A methionine in a loop of the target, a bacterial TfoX N-terminal domain-containing protein, lies against three side chains of the starting nanobody (VHH). Nearby, the target offers aromatic residues, lysines and exposed strand backbone. All structures and outcomes here are computed predictions, untested by experiment.

Target sequence: MAKVKLSYDQIAEKMVQKYEDVDHGKMMSSPALIHNNKVFAFYYGDSMVFKLGKDYDIKQHGEIKYEPLNPFKNKAPMLAWYVIGYDAVAQWDSLAEAAYKIMKEVFTADLKV

Starting nanobody: QVQLQESGGGLVQPGGSLRLSCAASGSNIPIFEMGWYRQAPGKQREQVATIFSDGSTEYADSVKGRFTISRDNAKNTVYLQMNSLKPEDTAVYYCNAFVVVGGEELVSSWGQGTQVTVSS

Co-folded model of the target and the binder:
């Protein structure tokens, strides 16, 4: 429990320190990483969750167990969001980096269109 | 993007009750997590109550037993029922929401705040 949250906190602080356009989310119960008010990663259920995209090749990060985010009983899973448990904590840093870069590219494309 | 509008604040006597509402504008915006925070003059903003997507709740110790958070998913609205109000509950109350937009986007947003004043 405490070690999982500490791992999230360390990764989140590294991301915020490294990128000027990344901030901590303002939700106390689900700490998150945001870019322009949009979440790309967050701490949830002793896991970390990443917005990587529906067809993302997660195998580039190794053999990782993952599930789609499914927080609502009466709704389909959110397939762009990957729930990655502590057993893959070594890959959380690279996954957060990937989610950030994907979101930054989508945001930039939206501004130009 | 997602706009949150608080309502229900006002002036009330000690021991009284108020019910705050926070309505999220937009269609198809399921609430992943939503909560109430408050800020008194000269103090830091503090958590009051949170409701999660599975319906579970969390409260600050200072309000347990007096405040109840609930939601109406059909109206995209979260409520804070505040009973047995005390002068120290005087603050601007803000809602904060972590919502799903467009079926796949998670957005964190804050309301503009509503004043609650507890005074004789």
């Amino acid at each position: 429990m405490a070690k999982v949250k500490l791992s999230y906190d360390q990764i989140a602080e590294k991301m915020v320190q490294k990128y000027e356009d990344v901030d901590h989310g303002k939700m106390m119960s689900s700490p998150a990483l945001i870019h322009n008010n949009k979440v790309f990663a967050f701490y949830y259920g002793d896991s970390m969750v990443f917005k990587l995209g529906k067809d993302y090749d997660i195998k580039q990060h190794g053999e990782i167990k993952y599930e789609p985010l499914n927080p609502f009983k009466n709704k389909a899973p959110m397939l762009a969001w990957y729930v990655i448990g502590y057993d893959a904590v070594a890959q959380w840093d690279s996954l957060a980096e990937a989610a950030y870069k994907i979101m930054k590219e989508v945001f930039t494309a939206d501004l130009k269109v | 993007q997602v706009q949150l509008q608080e309502s229900g604040g006002g002036l009330v006597q000690p021991g009284g009750s108020l019910r705050l509402s926070c309505a999220a504008s937009g269609s198809n915006i399921p609430i992943f997590e939503m909560g109430w925070y408050r800020q008194a003059p000269g103090k830091q903003r503090e958590q009051v109550a949170t409701i999660f997507s599975d319906g579970s709740t969390e409260y600050a110790d200072s309000v347990k037993g007096r405040f109840t958070i609930s939601r109406d998913n059909a109206k995209n609205t979260v409520y804070l029922q505040m009973n047995s109000l005390k002068p120290e509950d005087t603050a601007v109350y803000y809602c904060n929401a972590f919502v799903v937009v467009g079926g796949e986007e998670l957005v964190s947003s804050w309301g503009q705040g509503t004043q609650v004043t507890v005074s004789s």

Numbering is sequential along each chain and follows no antibody scheme. Substitutions are always in the binder, and the residues they contact belong to the target.

## Round 1

P30G+S108Y changes a CDR1 proline resting on target F72 and K75, and a CDR3 serine that grazes K26, M27 and N37. The variant ranks far lower than the start, with no reliable pose. Glycine loosens a loop and tyrosine adds bulk, but neither can be singled out.

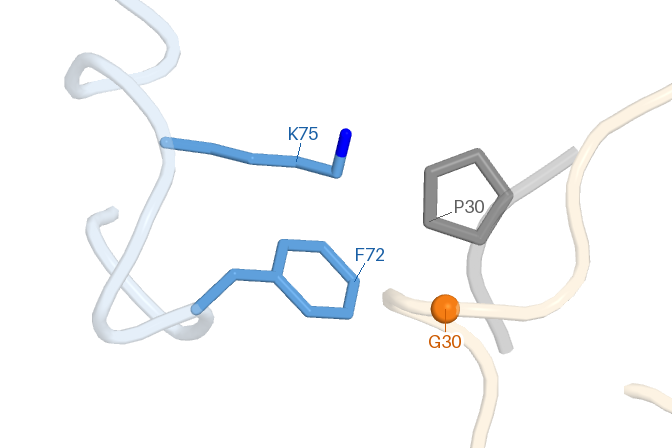
P30G is overlaid on the earlier pose near target F72 and K75, with the old side chain gray, the new one orange and target residues blue. Dashes in these pictures mark polar contacts in a single prediction; the description keeps to bonds found in a majority of the models.

## Round 2

In F32P+S53P+L106V, F32 starts against target F42, Y44, L69 and P71, and S53 hydrogen-bonds to the P71 backbone. L106 pairs backbones with V39 and contacts F42, M78 and W81. Predicted affinity decreases sharply, and the placement is uncertain. Two prolines may distort the loops, while valine has less reach than leucine.

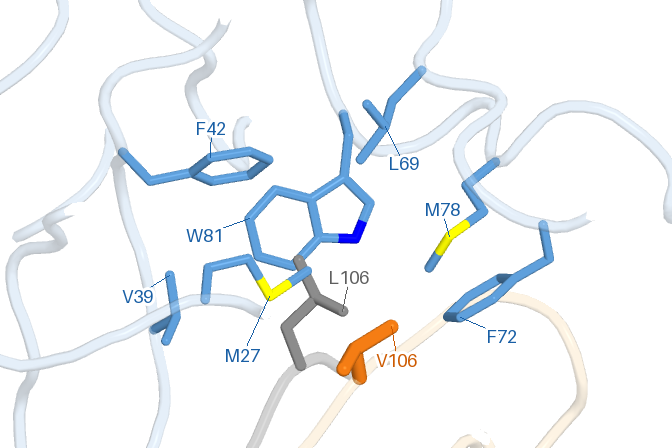
L106V is shown with target V39, F42, M78 and W81.

## Round 3

F32V+F52P+S108A shrinks the same CDR1 ring, a CDR2 ring lying on target S29, and the lightly engaged serine. The set is predicted to be very harmful. No dependable complex emerges, perhaps because hydrophobic surface is lost just as proline constrains CDR2.

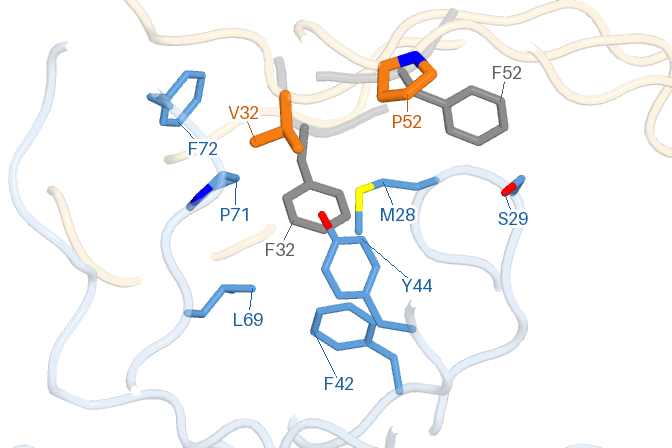
F32V+F52P appears with target S29, F42, Y44, L69 and P71.

## Round 4

I31T+E33N+T50D alters two marginal contacts, I31 with target F72 and T50 with S29, along with E33, which lies on M27 and hydrogen-bonds to S30. This design ranks much lower and has no convincing pose. Asparagine may be too short to take over from glutamate.

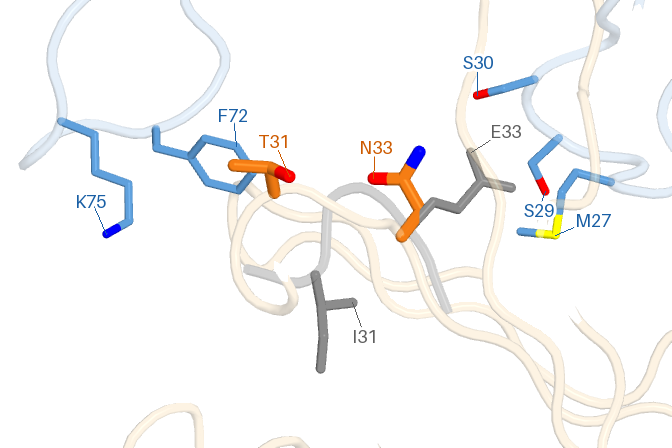
I31T+E33N is overlaid on the earlier pose beside target M27, S30 and F72.

## Round 5

I29S+E104D+S108Y combines a CDR1 residue lacking steady contact, a CDR3 glutamate whose backbone bonds to target W81, and the serine near K26, M27 and N37. Predicted affinity increases, making this the running best.

Binder S29 stays free and D104 keeps the W81 bond. Y108 covers target G25, M27 and I34, hydrogen-bonds to the K26 backbone and pairs backbones with N37. A ring with a polar tip suits this mix of nonpolar surface and exposed backbone. It is the likeliest contributor, although round 1 shows that it does not suffice in every setting.

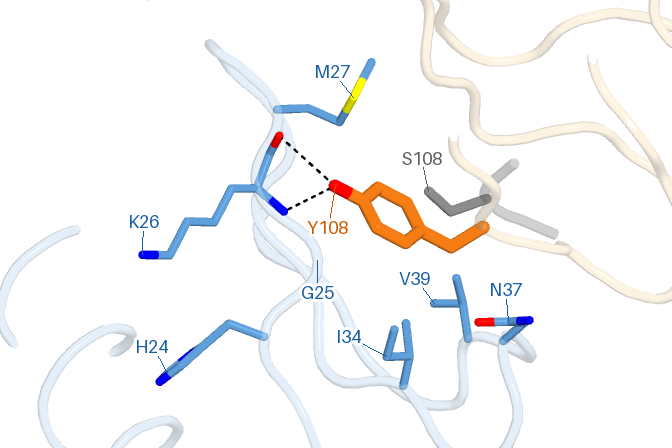
S108Y is drawn with target G25, K26, M27, I34 and N37.

## Round 6

I31P+E33G+Y108N replaces the isoleucine brushing target F72, the glutamate at M27 and S30, and the new tyrosine. A steep decrease in predicted affinity follows, with no trustworthy pose. Stripping two well-connected side chains is a plausible cause.

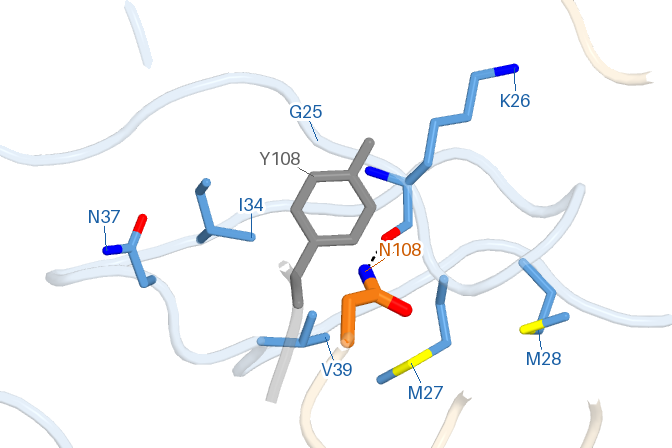
Y108N is shown near target G25, K26, M27 and I34.

## Round 7

P30E+L106K puts charges where proline meets target F72 and K75 and where leucine meets V39, F42 and W81. The pair ranks far lower, and its position on the target is unresolved. Burying lysine among those hydrophobic residues would probably be costly.

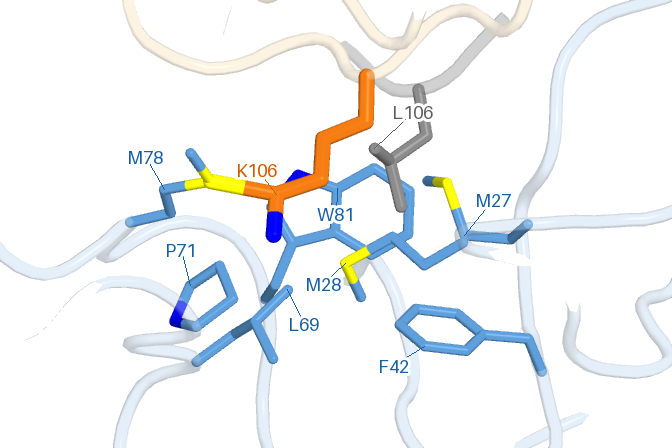
L106K appears among target F42, L69, M78 and W81.

## Round 8

P30G+F32L trims two CDR1 residues, the proline on target F72 and K75 and the phenylalanine spanning F42, Y44, L69, P71 and F72. Predicted affinity decreases. G30 hardly reaches its neighbours and L32 retains only P71 and F72, though binder S29 gains a backbone bond to K75. Thinner packing may contribute, as may the loss of Y108's backbone pairing with target N37.

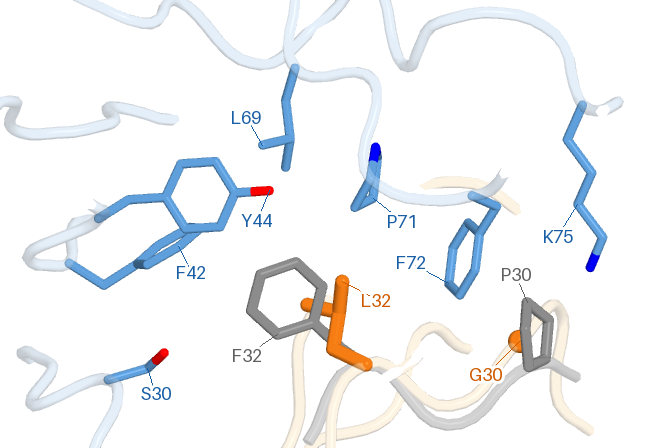
P30G+F32L is drawn with target F42, Y44, P71, F72 and K75.

## Round 9

F32L+F52L+E105D changes that same phenylalanine, the CDR2 ring on target S29, and a CDR3 glutamate salt-bridged to K38. The result ranks far higher, and all three substitutions are carried forward.

D105 now bridges both K38 and K51, so the shorter acid seems well placed between the lysines. L52 still lies on target S29, and binder E33 gains bonds to the backbone of target S29 and S30. L32 contacts only F42 and P71, which suggests the gain arises elsewhere.

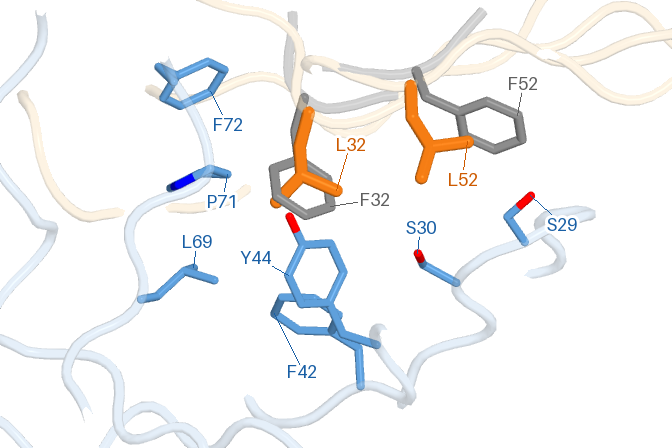
F32L+F52L is shown with target S29, F42, Y44 and P71.

## Round 10

S53E+E58K+Y108R alters charge at three sites: S53 bonds to the target P71 backbone, E58 lies on M28, and Y108 covers G25, K26, M27 and I34. Together they are predicted to be strongly harmful.

The pose shifts. E53 loses the P71 bond, K58 moves to target S29, and R108 bonds to N37 but gives up the ring's packing. Arginine probably fits this patch poorly.

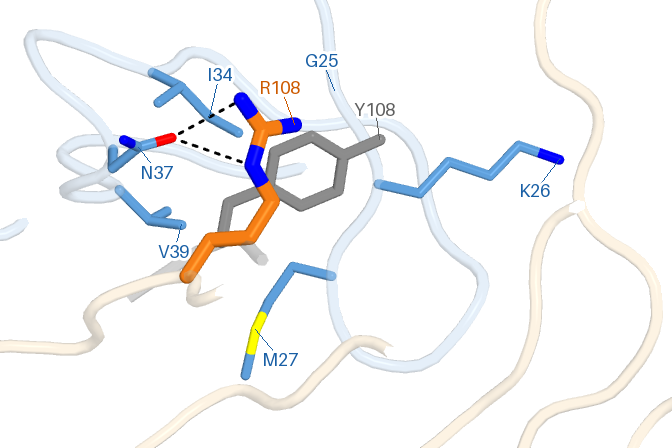
Y108R appears beside target G25, M27, I34 and N37.

## Round 11

N28I+G103M adds hydrophobic side chains at a CDR1 asparagine with no steady partner and a CDR3 glycine just within reach of target M78. Predicted affinity decreases greatly, and no clear pose forms. Contacts do not explain this, though the loops may need the backbone shapes that asparagine and glycine allow.

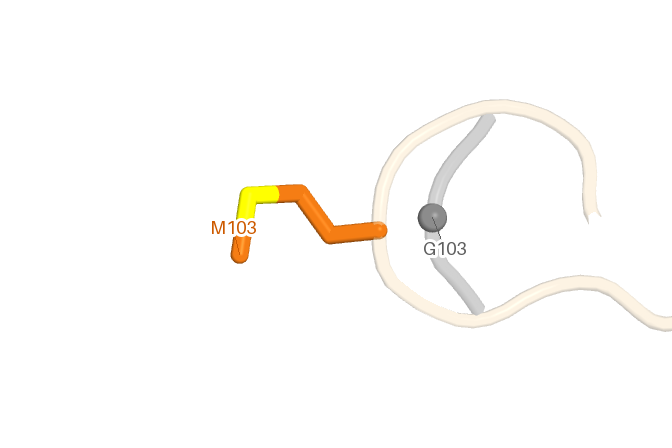
G103M is shown with no target residue close enough to draw.

## Round 12

With E33W+Y59Q+Y108L, the residues replaced are the glutamate bonded to target S29 and S30, a CDR2 tyrosine skimming M28, and the tyrosine over G25, K26, M27 and I34. The variant ranks much lower.

W33 contacts M27, S30, F42 and Y44 but makes none of the glutamate's hydrogen bonds. L108 keeps G25, I34 and the N37 pairing while losing K26 and M27, and Q59 remains peripheral. Added hydrophobic contact apparently cannot make up for these losses.

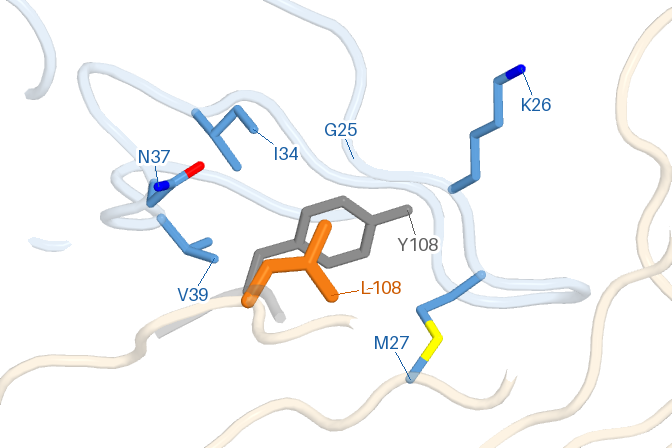
Y108L is drawn with target G25, K26, M27 and I34.

## Round 13

L52F+D104E+D105E restores three starting residues. Beforehand, L52 touches target S29, the D104 backbone bonds to K51 and W81, and D105 bridges K38 and K51. The reversal is predicted to be very harmful and leaves the pose in doubt. This supports the shorter side chains as a group without showing which matters most.

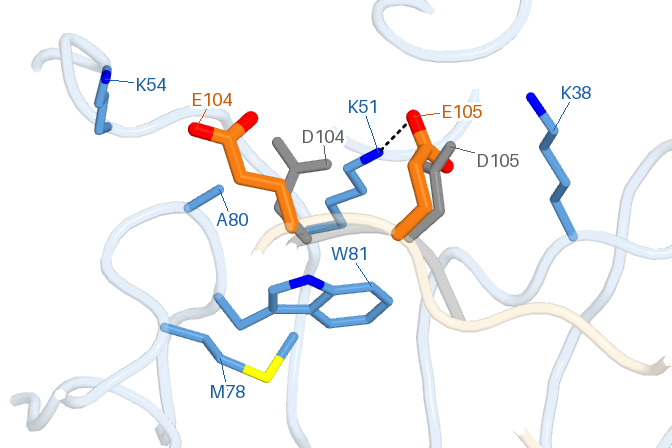
D104E+D105E appears with target K38, K51 and W81.

## Round 14

N28I+V101P changes one residue in CDR1 and one in CDR3, neither in steady contact with the target. It ranks far lower, without a credible pose. No direct contact accounts for that, so altered loop shape is only a guess.

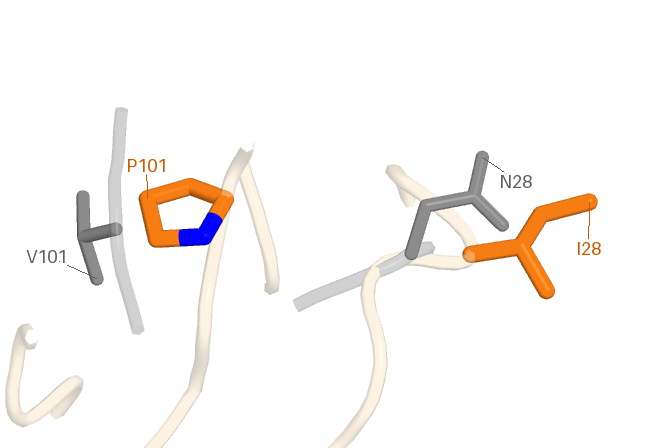
N28I+V101P is shown with no target residue near enough to include.

## Round 15

F98L+G103M replaces the CDR3 ring nestled against target M27, S30, A32 and V39, plus the glycine near M78. Predicted affinity decreases heavily, and the binder finds no reliable placement. Leucine may underfill the ring's space, but G103M was also part of the loss in round 11.

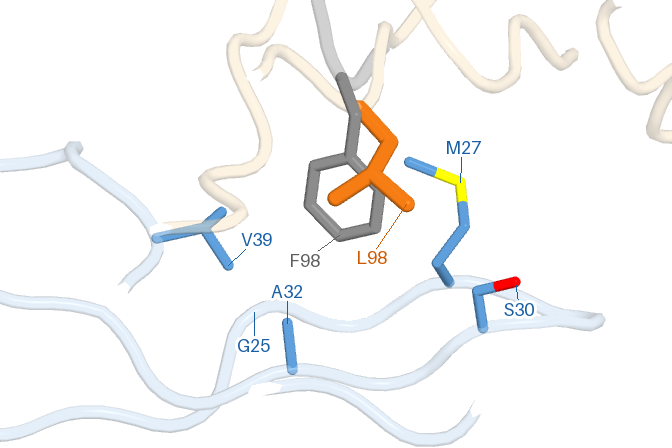
F98L is overlaid on the earlier pose among target M27, S30, A32 and V39.

## Round 16

F98L+D104N+Y108W changes that ring again, the aspartate whose backbone bonds to target K51 and W81, and the tyrosine on G25, K26, M27 and I34. The combination ranks much lower.

L98 reaches only M27, supporting the idea of an underfilled space. N104 keeps the W81 bond and touches A80 but loses K51. W108 holds K26 and N37 yet leaves G25, M27 and I34, so a larger ring does not necessarily cover more.

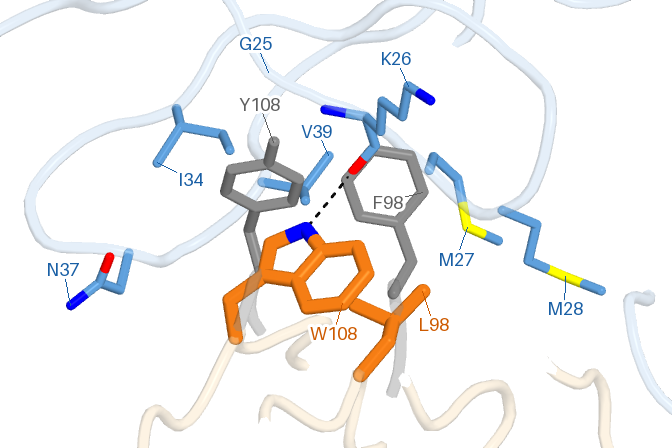
F98L+Y108W is drawn with target G25, K26, M27, I34 and V39.

## Round 17

N96Y+A97S+D105G acts within CDR3, where N96 bonds to the target K26 backbone and lies on M27, A97 grazes M27, and D105 bridges K38 and K51. Predicted affinity decreases markedly, with no secure pose. Glycine cannot form the salt bridges, and tyrosine may crowd M27.

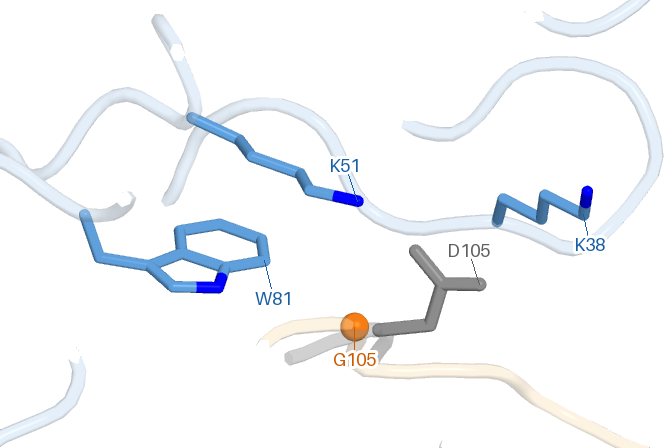
D105G is shown beside target K38, K51 and W81.

## Round 18

P30G+L32F changes the proline on target F72 and K75 and the leucine on F42 and P71. The pair is predicted to be helpful and becomes the running best.

F32 regains Y44 and L69, as suits a broad ring on an aromatic patch. G30 makes little contact, but binder S29 forms a backbone bond to target K75. Since P30G also featured in two losses, the ring is the likelier contributor, though neither substitution is isolated.

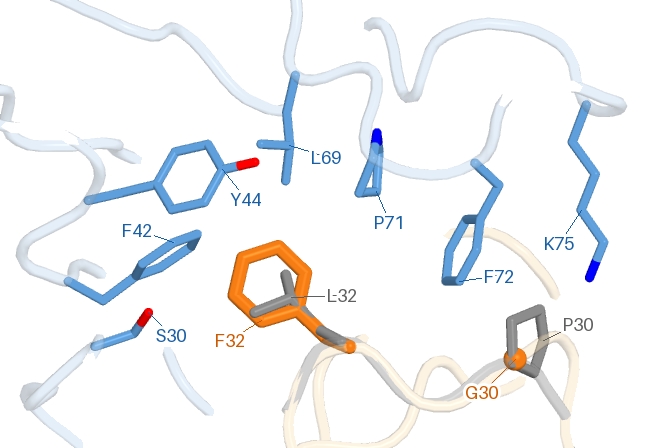
P30G+L32F appears with target F42, Y44, L69, P71 and K75.

## Round 19

N28I+F32L+G103M replaces the unengaged asparagine, the ring on target F42, Y44, L69 and P71, and the glycine near M78. This variant ranks far lower. L32 touches only P71 and F72, while I28 and M103 add no firm contacts. Reduced packing may contribute, but the other two substitutions already fared badly together in round 11.

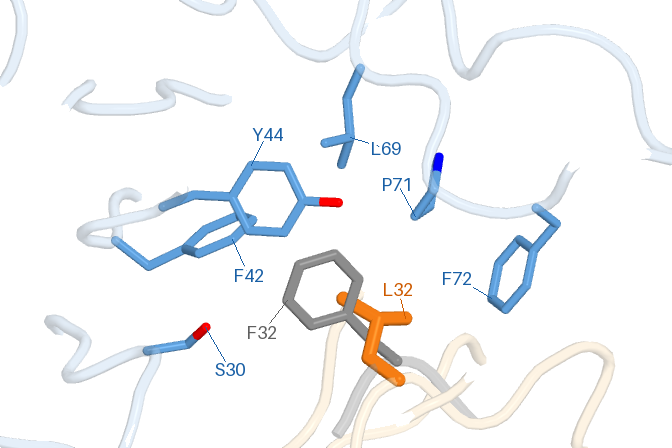
F32L is drawn with target F42, Y44, L69, P71 and F72.

## What the target wants

The best design comes from round 18 and carries I29S+P30G+F52L+E104D+E105D+S108Y. It ranks far higher than the start, with a confidently modelled interface.

Final sequence: QVQLQESGGGLVQPGGSLRLSCAASGSNSGIFEMGWYRQAPGKQREQVATILSDGSTEYADSVKGRFTISRDNAKNTVYLQMNSLKPEDTAVYYCNAFVVVGGDDLVYSWGQGTQVTVSS

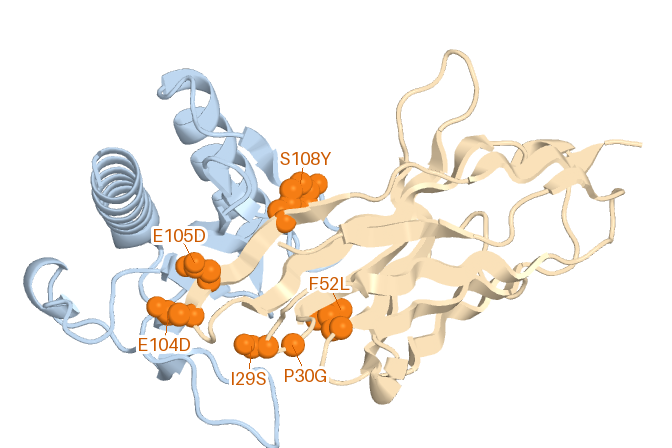
The final complex shows the target in pale blue, the binder in pale orange and side chains that differ from the start as orange spheres.

The predictions favor hydrophobic side chains fitted to each patch. Binder F98 lies on target M27, A32 and V39, L106 on V39, F42 and W81, and Y108 on G25, M27 and I34. Binder F32 covers target F42, Y44, L69 and P71, although leucine is tolerated there in one setting.

Polar contacts complete the interface. The predictions favor short acids at binder 104 and 105, facing target K38 and K51, and glutamate at 33 for the loop at target S29 and S30. Binder S53 and N96 bond to target backbone, while L106 and Y108 pair backbones with target V39 and N37.

They disfavor new prolines in the loops, positive charge at binder 106 or 108, a smaller side chain at 98, and hydrophobic replacements at 28 and 103. Every round combines substitutions, so these preferences for individual positions remain inferences.